Mutating a nanobody against SinR

The nanobody covered a hydrophobic patch on SinR, an HTH-type transcriptional regulator from Bacillota. Two adjacent phenylalanines, a leucine and a valine lay on helices there, bordered by polar side chains and loops with exposed backbone.

Target sequence: MGLKLKLKRIEKGFKQCELAEKIGVSRYSLSALERGKVKNPNLEVIKKISEILETPVQELFFNDNE

Starting nanobody: QVQLQESGGGLVQPGGSLRLSCAASGYTSDDYDDNWVRQAPGEGREWVSGISGISGTIYYADSVKGRFTIARDNVKNTLYLLMDSLKSDDTAVYYCARLVRDRARNQWDPYWGQGTQVTVSS

Structure prediction before any mutation:
């Protein structure tokens, strides 16, 4: 998980700070998620990302192309 | 806990069809999603398709929509991937993966099969 999250954010037209605010995390935490640096992200955080980006949790979770 | 075993991979010509199976044994909670994930040589893993365990909602990656069909037989505890109109860039090792929700630890736990090779020769 990481690159797919970043690509979907850009596709939906969100700046990193805007998405971080909607999820309820710091911009730093979102940056770490997008760079694949978080191995077991919080269940509720991924669920919020999935809802906001209209992207299945599985698609976010299983893609690891950096 | 759960053990997953894929089968049905092989060599096929472009435009051909193939059916993959994934037999599940052992126990997890009912709160899971079943998935197909593939990995081409030298590439990262790419999610292909999934089916939600509770709702039965089916999802496809854009790269396979209209060509692949996911199905699950709950009686046989078997997941299927029907692949049609195969292309050379579908060549990969295909894994089934069960994503189990662990609410107590507030995370998802993935369980992986060993993979089955699909080769589409041009």
């Amino acid at each position: 998980m990481g690159l797919k999250l970043k690509l979907k954010r850009i596709e939906k037209g969100f700046k990193q700070c805007e998405l971080a605010e909607k999820i309820g995390v710091s911009r730093y935490s979102l940056s770490a998620l997008e760079r694949g640096k978080v191995k077991n992200p919080n269940l509720e955080v991924i669920k919020k990302i999935s809802e906001i980006l209209e992207t299945p949790v599985q698609e976010l979770f299983f893609n690891d192309n950096e | 806990q759960v053990q997953l075993q894929e089968s049905g991979g092989g060599l096929v010509q472009p435009g051909g069809s193939l059916r993959l199976s994934c037999a599940a044994s052992g126990y997890t909670s009912d709160d899971y999603d079943d998935n197909w994930v593939r990995q081409a040589p030298g590439e990262g893993r790419e999610w292909v398709s999934g089916i939600s365990g509770i709702s039965g909602t089916i999802y496809y990656a854009d790269s396979v929509k209209g060509r692949f069909t996911i199905a699950r037989d709950n009686v046989k505890n078997t997941l299927y991937l029907l692949m049609d109109s195969l292309k050379s860039d579908d060549t990969a090792v295909y894994y089934c993966a069960r994503l189990v929700r662990d609410r107590a630890r507030n995370q998802w736990d993935p369980y992986w099969g060993q993979g089955t090779q699909v080769t589409v020769s041009s």

Numbering ran sequentially along each chain, not by an antibody scheme. All structures and effects came from prediction, and none was confirmed by experiment. Each candidate was compared with the template, the best design up to that point.

Candidate 1 carried Y59F, L99G, R101G and N106V. In CDR2, Tyr59 had touched target Pro56. In CDR3, Leu99 had rested on target Phe61 and Phe62 and Arg101 on target Leu43, while Asn106 hydrogen-bonded to target Asn42 and, backbone to backbone, to Leu43. The bottom line was much poorer predicted binding. No reliable pose emerged, perhaps because two glycines removed packing and loosened the loop.

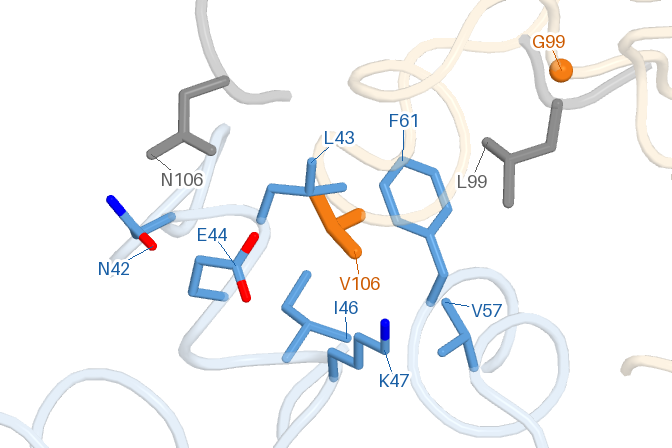
N106V and L99G overlaid on the template pose, with old side chains gray, new ones orange and target residues, including Asn42, Leu43 and Phe61, blue. These views use one predicted model apiece and draw its polar contacts as dashes; the text counts only contacts that most of the models share.

Candidate 2 combined Y59R, L99D, Q107L and W108Y. Besides the contacts of binder Tyr59 and Leu99, these involved CDR3 Gln107, which grazed target Asn40 and Leu43, and Trp108, which covered target Leu43, Val57 and Phe61. The computed outcome for engagement was a large loss. The binder could not be placed with confidence; burying aspartate against phenylalanines was one plausible cost.

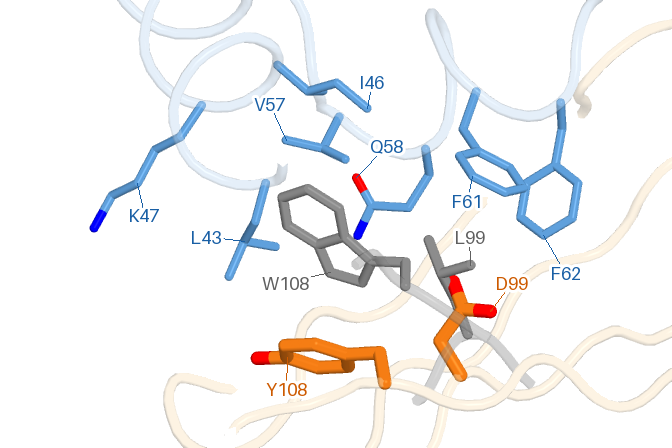
W108Y and L99D overlaid on the template pose near target Leu43, Phe61 and Phe62.

Candidate 3 introduced D33S, N35M and W108D. In CDR1, Asp33 had hydrogen-bonded to target Gln58, and Asn35 had touched target Gln58 and Phe62; binder Trp108 lay on the hydrophobic patch. The set was predicted to be highly detrimental. The pose was uncertain, but a carboxylate seemed a poor substitute for a ring on nonpolar surface.

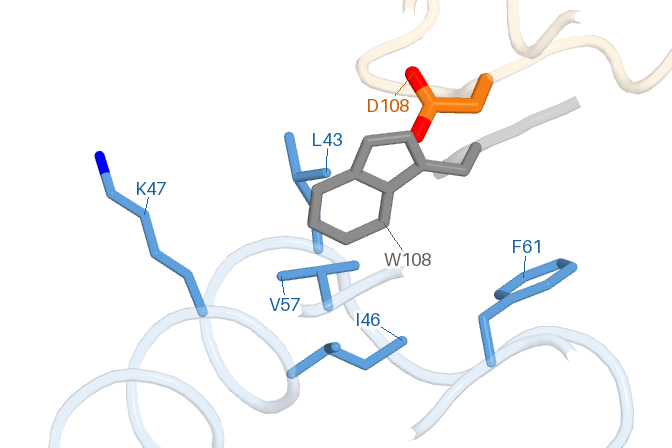
W108D overlaid on the template pose beside target Leu43, Val57 and Phe61.

Candidate 4 carried N35F, N106L and W108Q, at positions facing target Phe62, Asn42 and Phe61 respectively. As modelled, it might well bind far less tightly than the template. No dependable complex was obtained. Crowding at binder position 35 or lost hydrophobic packing at 108 could have contributed.

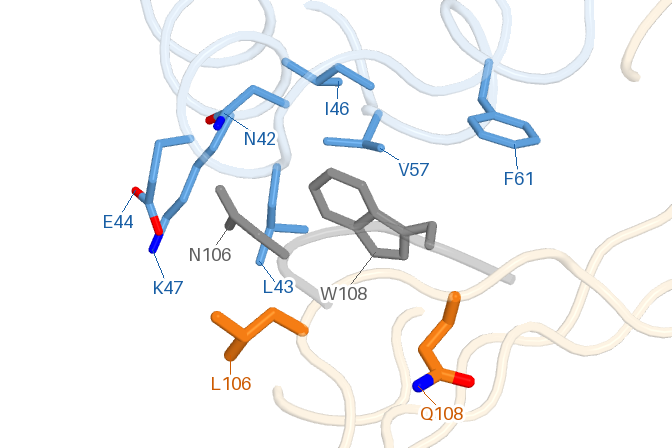
W108Q and N106L overlaid on the template pose near target Asn42, Leu43 and Phe61.

Candidate 5 combined Y59F, A97Y and L99D. Binder Tyr59 had met target Pro56, while CDR3 Ala97 and Leu99 both lay against target Phe62. The computed verdict was severe impairment. With the pose unresolved, I could only infer that added bulk and charge disrupted the pocket around that ring.

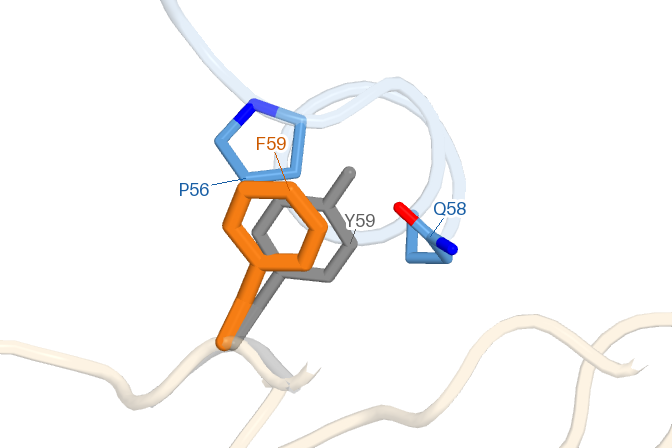
Y59F overlaid on the template pose beside target Pro56 and Gln58.

Candidate 6 introduced D33E, A97G and L99Y, replacing residues that together touched target Gln58, Phe61 and Phe62. Predicted recognition was far poorer than in the template. No contacts could be trusted, though glycine would remove a packing methyl group, and tyrosine might not fit leucine's space.

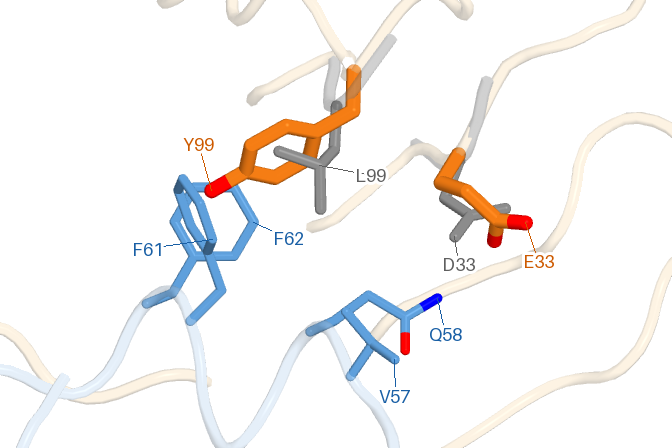
L99Y and D33E overlaid on the template pose near target Gln58, Phe61 and Phe62.

Candidate 7 carried D33G, L99T and P110T. Binder Asp33 had bonded to target Gln58, and CDR3 Pro110, like Leu99, had leaned on target Phe61. The result was much weaker predicted binding. The placement was unreliable, possibly because two threonines made the surface facing the aromatic rings too polar.

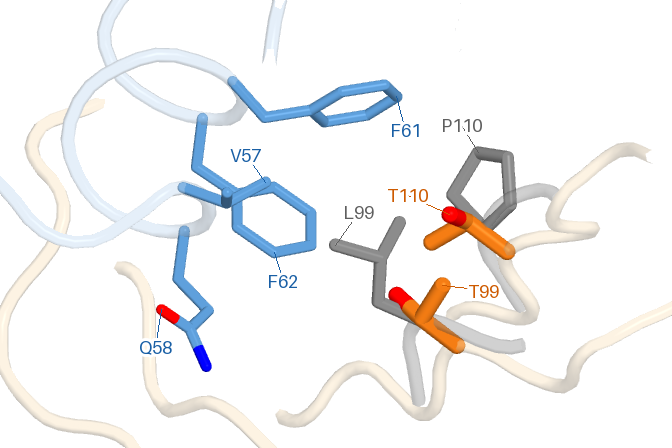
L99T and P110T overlaid on the template pose beside target Phe61 and Phe62.

Candidate 8 combined N35S, L99F and N106L. Binder Asn35 and Leu99 had shared target Phe62, and binder Asn106 had bonded to target Asn42 and Leu43. Modelled engagement suffered a large loss. No convincing pose remained, hinting that hydrophobicity at binder position 99 was insufficient without leucine's shape, or that the asparagines mattered.

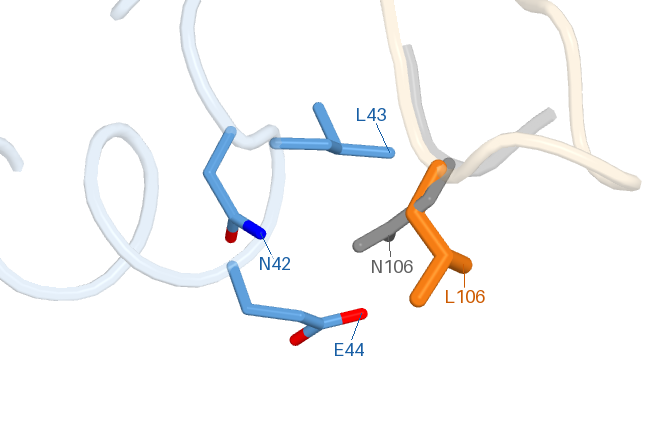
N106L beside target Asn42, Leu43 and Glu44.

Candidate 9 paired D33H and Q107D. Binder Asp33 had bonded to target Gln58, whereas binder Gln107 only brushed target Asn40 and Leu43. The pair was predicted to be strongly detrimental. There was no reliable pose, and the modest original contacts did not explain so large an effect.

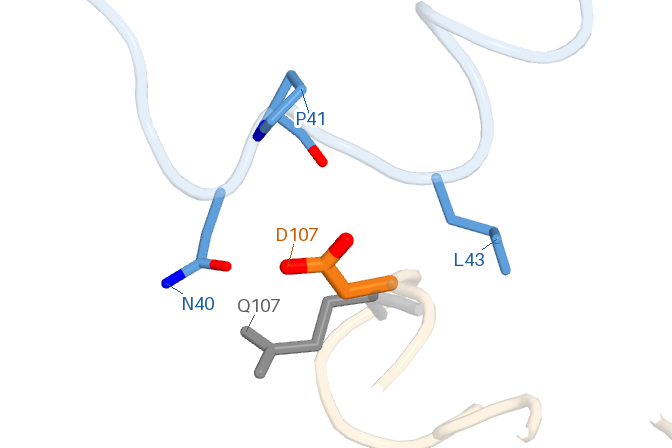
Q107D overlaid on the template pose near target Asn40, Pro41 and Leu43.

Candidate 10 paired L99W and N106S, altering the leucine on the target's phenylalanines and the asparagine bonded to target Asn42 and Leu43. It was expected to bind far less tightly than the template. Its position was uncertain; tryptophan may have been too large, or serine too short to preserve the side-chain hydrogen bond.

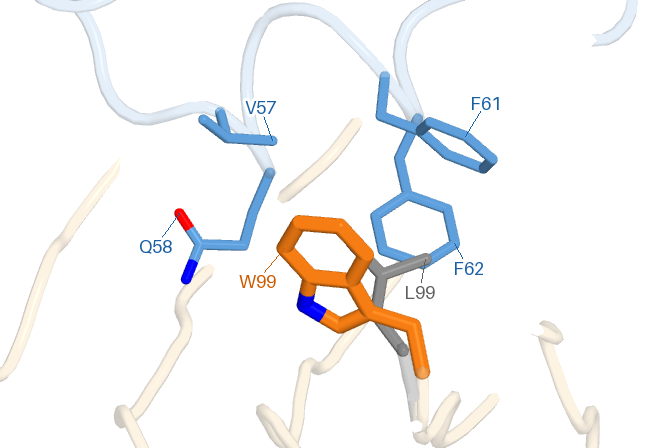
L99W overlaid on the template pose beside target Phe61 and Phe62.

Candidate 11 carried R103Y, D109H and P110A, all in CDR3. Arg103 and Asp109 had made no lasting contact, and Pro110 had touched target Phe61. The computed verdict was improvement, and this became the template. Binder Tyr103 now lay on target Leu43 and binder Ala110 on target Phe62, while His109 found no consistent partner. Framework Arg45 also gained packing against target Asp64. Extra cover for the target leucine may have helped, but no mutation was isolated.

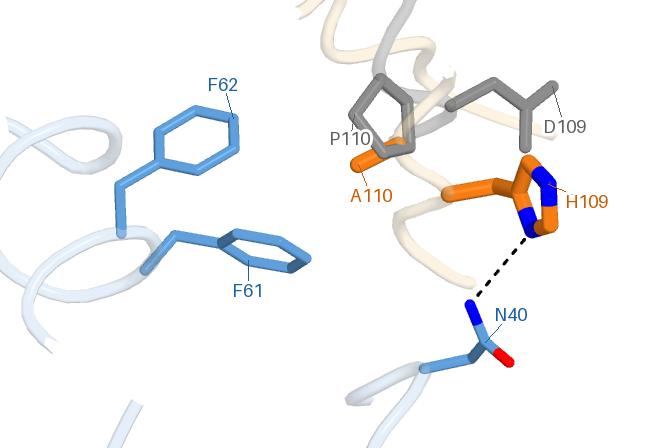
P110A and D109H with target Asn40, Phe61 and Phe62.

Candidate 12 introduced Y59F, L99F, R101K and D102R. Binder Tyr59 had touched target Pro56 and binder Leu99 the phenylalanines; CDR3 Arg101 had rested on target Leu43, which neighbouring Asp102 only skimmed. Predicted recognition was far poorer than in the template. No trustworthy pose emerged, again consistent with a need for leucine at binder position 99.

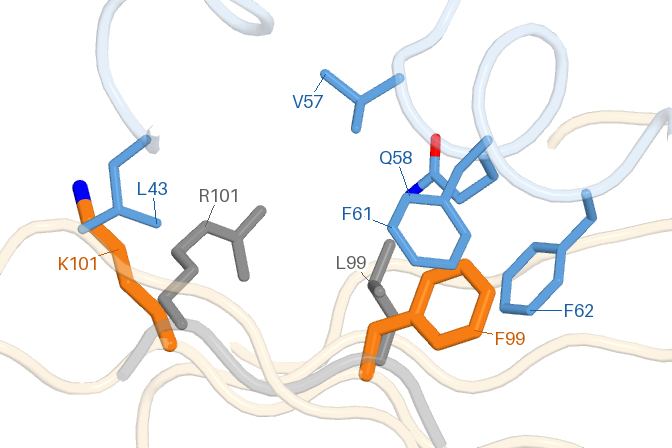
L99F and R101K overlaid on the template pose near target Leu43, Phe61 and Phe62.

Candidate 13 paired Y103L and A110V, where tyrosine had covered target Leu43 and alanine had met target Phe62. The bottom line was improved predicted binding, and both mutations were carried forward. Binder Leu103 only grazed target Leu43, but Val110 reached both target phenylalanines and binder His109 settled against target Asn40. Binder Asp33 and Asn35 lost their packing on target Gln58, as did framework Arg45 on target Asp64. Fuller contact with the rings plausibly outweighed those losses.

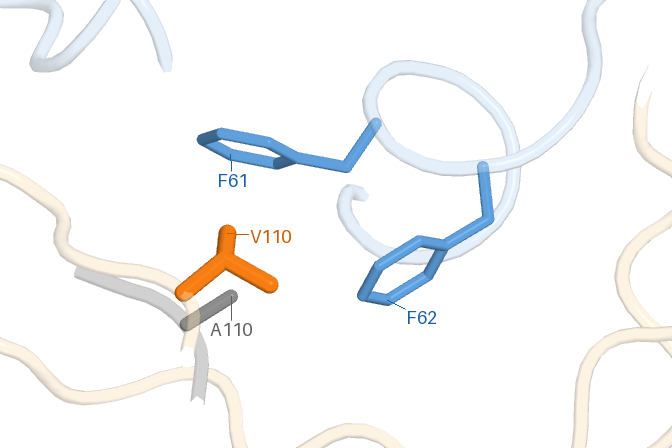
A110V beside target Phe61 and Phe62.

Candidate 14 combined D33Q, L103Y, W108I and V110A. Binder Asp33 had bonded to target Gln58, with Leu103 brushing the target leucine and Val110 on the phenylalanines. Binder Trp108 had spanned target Pro41, Leu43, Ile46, Val57 and Phe61, hydrogen-bonding to the backbones of Pro41 and Leu43. The modelled outcome for engagement was an improvement, making this the template.

Binder Ile108 kept the backbone bond to target Pro41 and packed against Pro41, Ile46 and Phe61. Binder Gln33 and Leu99 lay against target Gln58, Tyr103 again covered target Leu43, and Ala110 touched both target rings. Because positions 103 and 110 had reverted, only D33Q and W108I separated this design from candidate 11. Together they apparently gave a better fit, though their shares could not be separated.

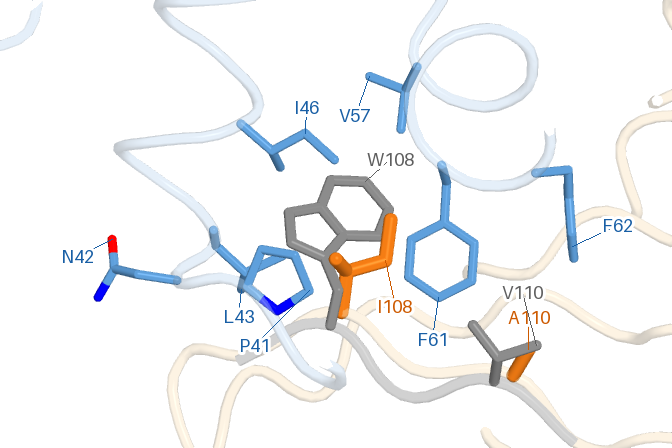
W108I and V110A with target Pro41, Leu43, Ile46, Phe61 and Phe62.

Candidate 15 paired Y103R and N106W. Both old residues had engaged target Leu43, tyrosine by packing and asparagine through a backbone hydrogen bond. The pair was predicted to be highly detrimental, and no secure pose was found. Since the starting design had accommodated Arg103, I suspected that the bulky tryptophan disturbed the backbone pairing.

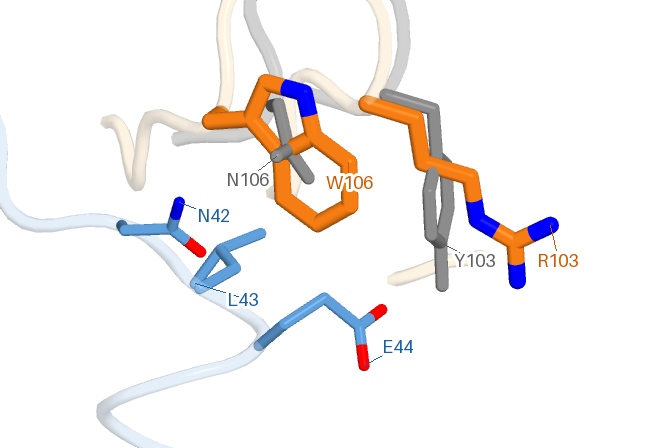
N106W and Y103R near target Asn42, Leu43 and Glu44.

Candidate 16 carried Q33Y, Q107S, I108A and H109V. Binder Gln33 had touched target Gln58, binder Gln107 and His109 had met target Asn40, and binder Ile108 had lain on target Pro41, Ile46 and Phe61. This variant was expected to bind far less tightly than the template.

Binder Tyr33 and Ser107 kept their predecessors' partners. Ala108 retained the backbone bond and touched target Leu43 and Phe61, but no longer packed against Pro41 or Ile46. On the binder, Val109 and Tyr103 lost their packing, Asn106 lost its backbone bond, and Leu99 left target Gln58. A new salt bridge from binder Arg101 to target Glu44 did not compensate, nor did contacts from binder Asn35 and Tyr59 to target Gln58 and Pro56. Smaller side chains may have left CDR3 poorly seated.

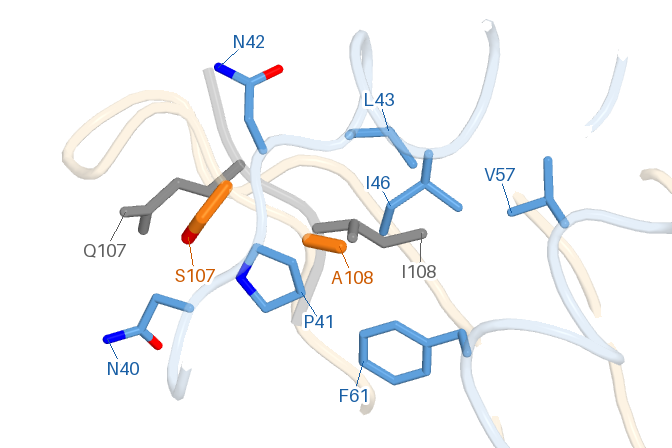
I108A and Q107S with target Asn40, Pro41, Leu43, Ile46 and Phe61.

Candidate 14 was the best design overall, with a confidently modelled interface and far better predicted binding than the start. It retained D33Q, R103Y, W108I, D109H and P110A.

Final sequence: QVQLQESGGGLVQPGGSLRLSCAASGYTSDDYQDNWVRQAPGEGREWVSGISGISGTIYYADSVKGRFTIARDNVKNTLYLLMDSLKSDDTAVYYCARLVRDYARNQIHAYWGQGTQVTVSS

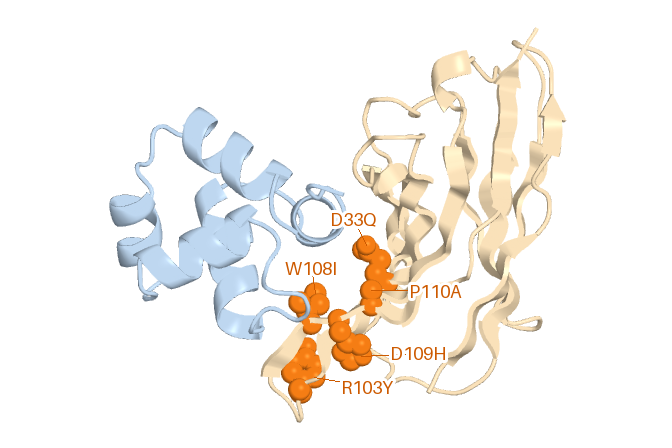
The whole final complex, with the target pale blue, the binder pale orange and side chains that differ from the start as orange spheres.

The predictions favored a close, largely nonpolar enclosure of target Phe61 and Phe62. Binder Leu99 and a small aliphatic residue at 110, alanine or valine, met both rings, while binder Asn35, Ala97 and framework Val37, Trp47 and Trp112 surrounded target Phe62. They also favored binder Arg101 and Tyr103 over target Leu43, Gln107 and His109 beside target Asn40, and branched, hydrophobic Ile108 in combination with neutral Gln33 against target Gln58. Backbone hydrogen bonds from binder Asn106 and Ile108 tied CDR3 to target Leu43 and Pro41.

The predictions disfavored every candidate that replaced binder Leu99, Asn106, Asn35 or Ala97, or that put aspartate, glutamine, tyrosine or alanine at 108. Those mutations always came with others, so the case for avoiding any one of them remained an inference.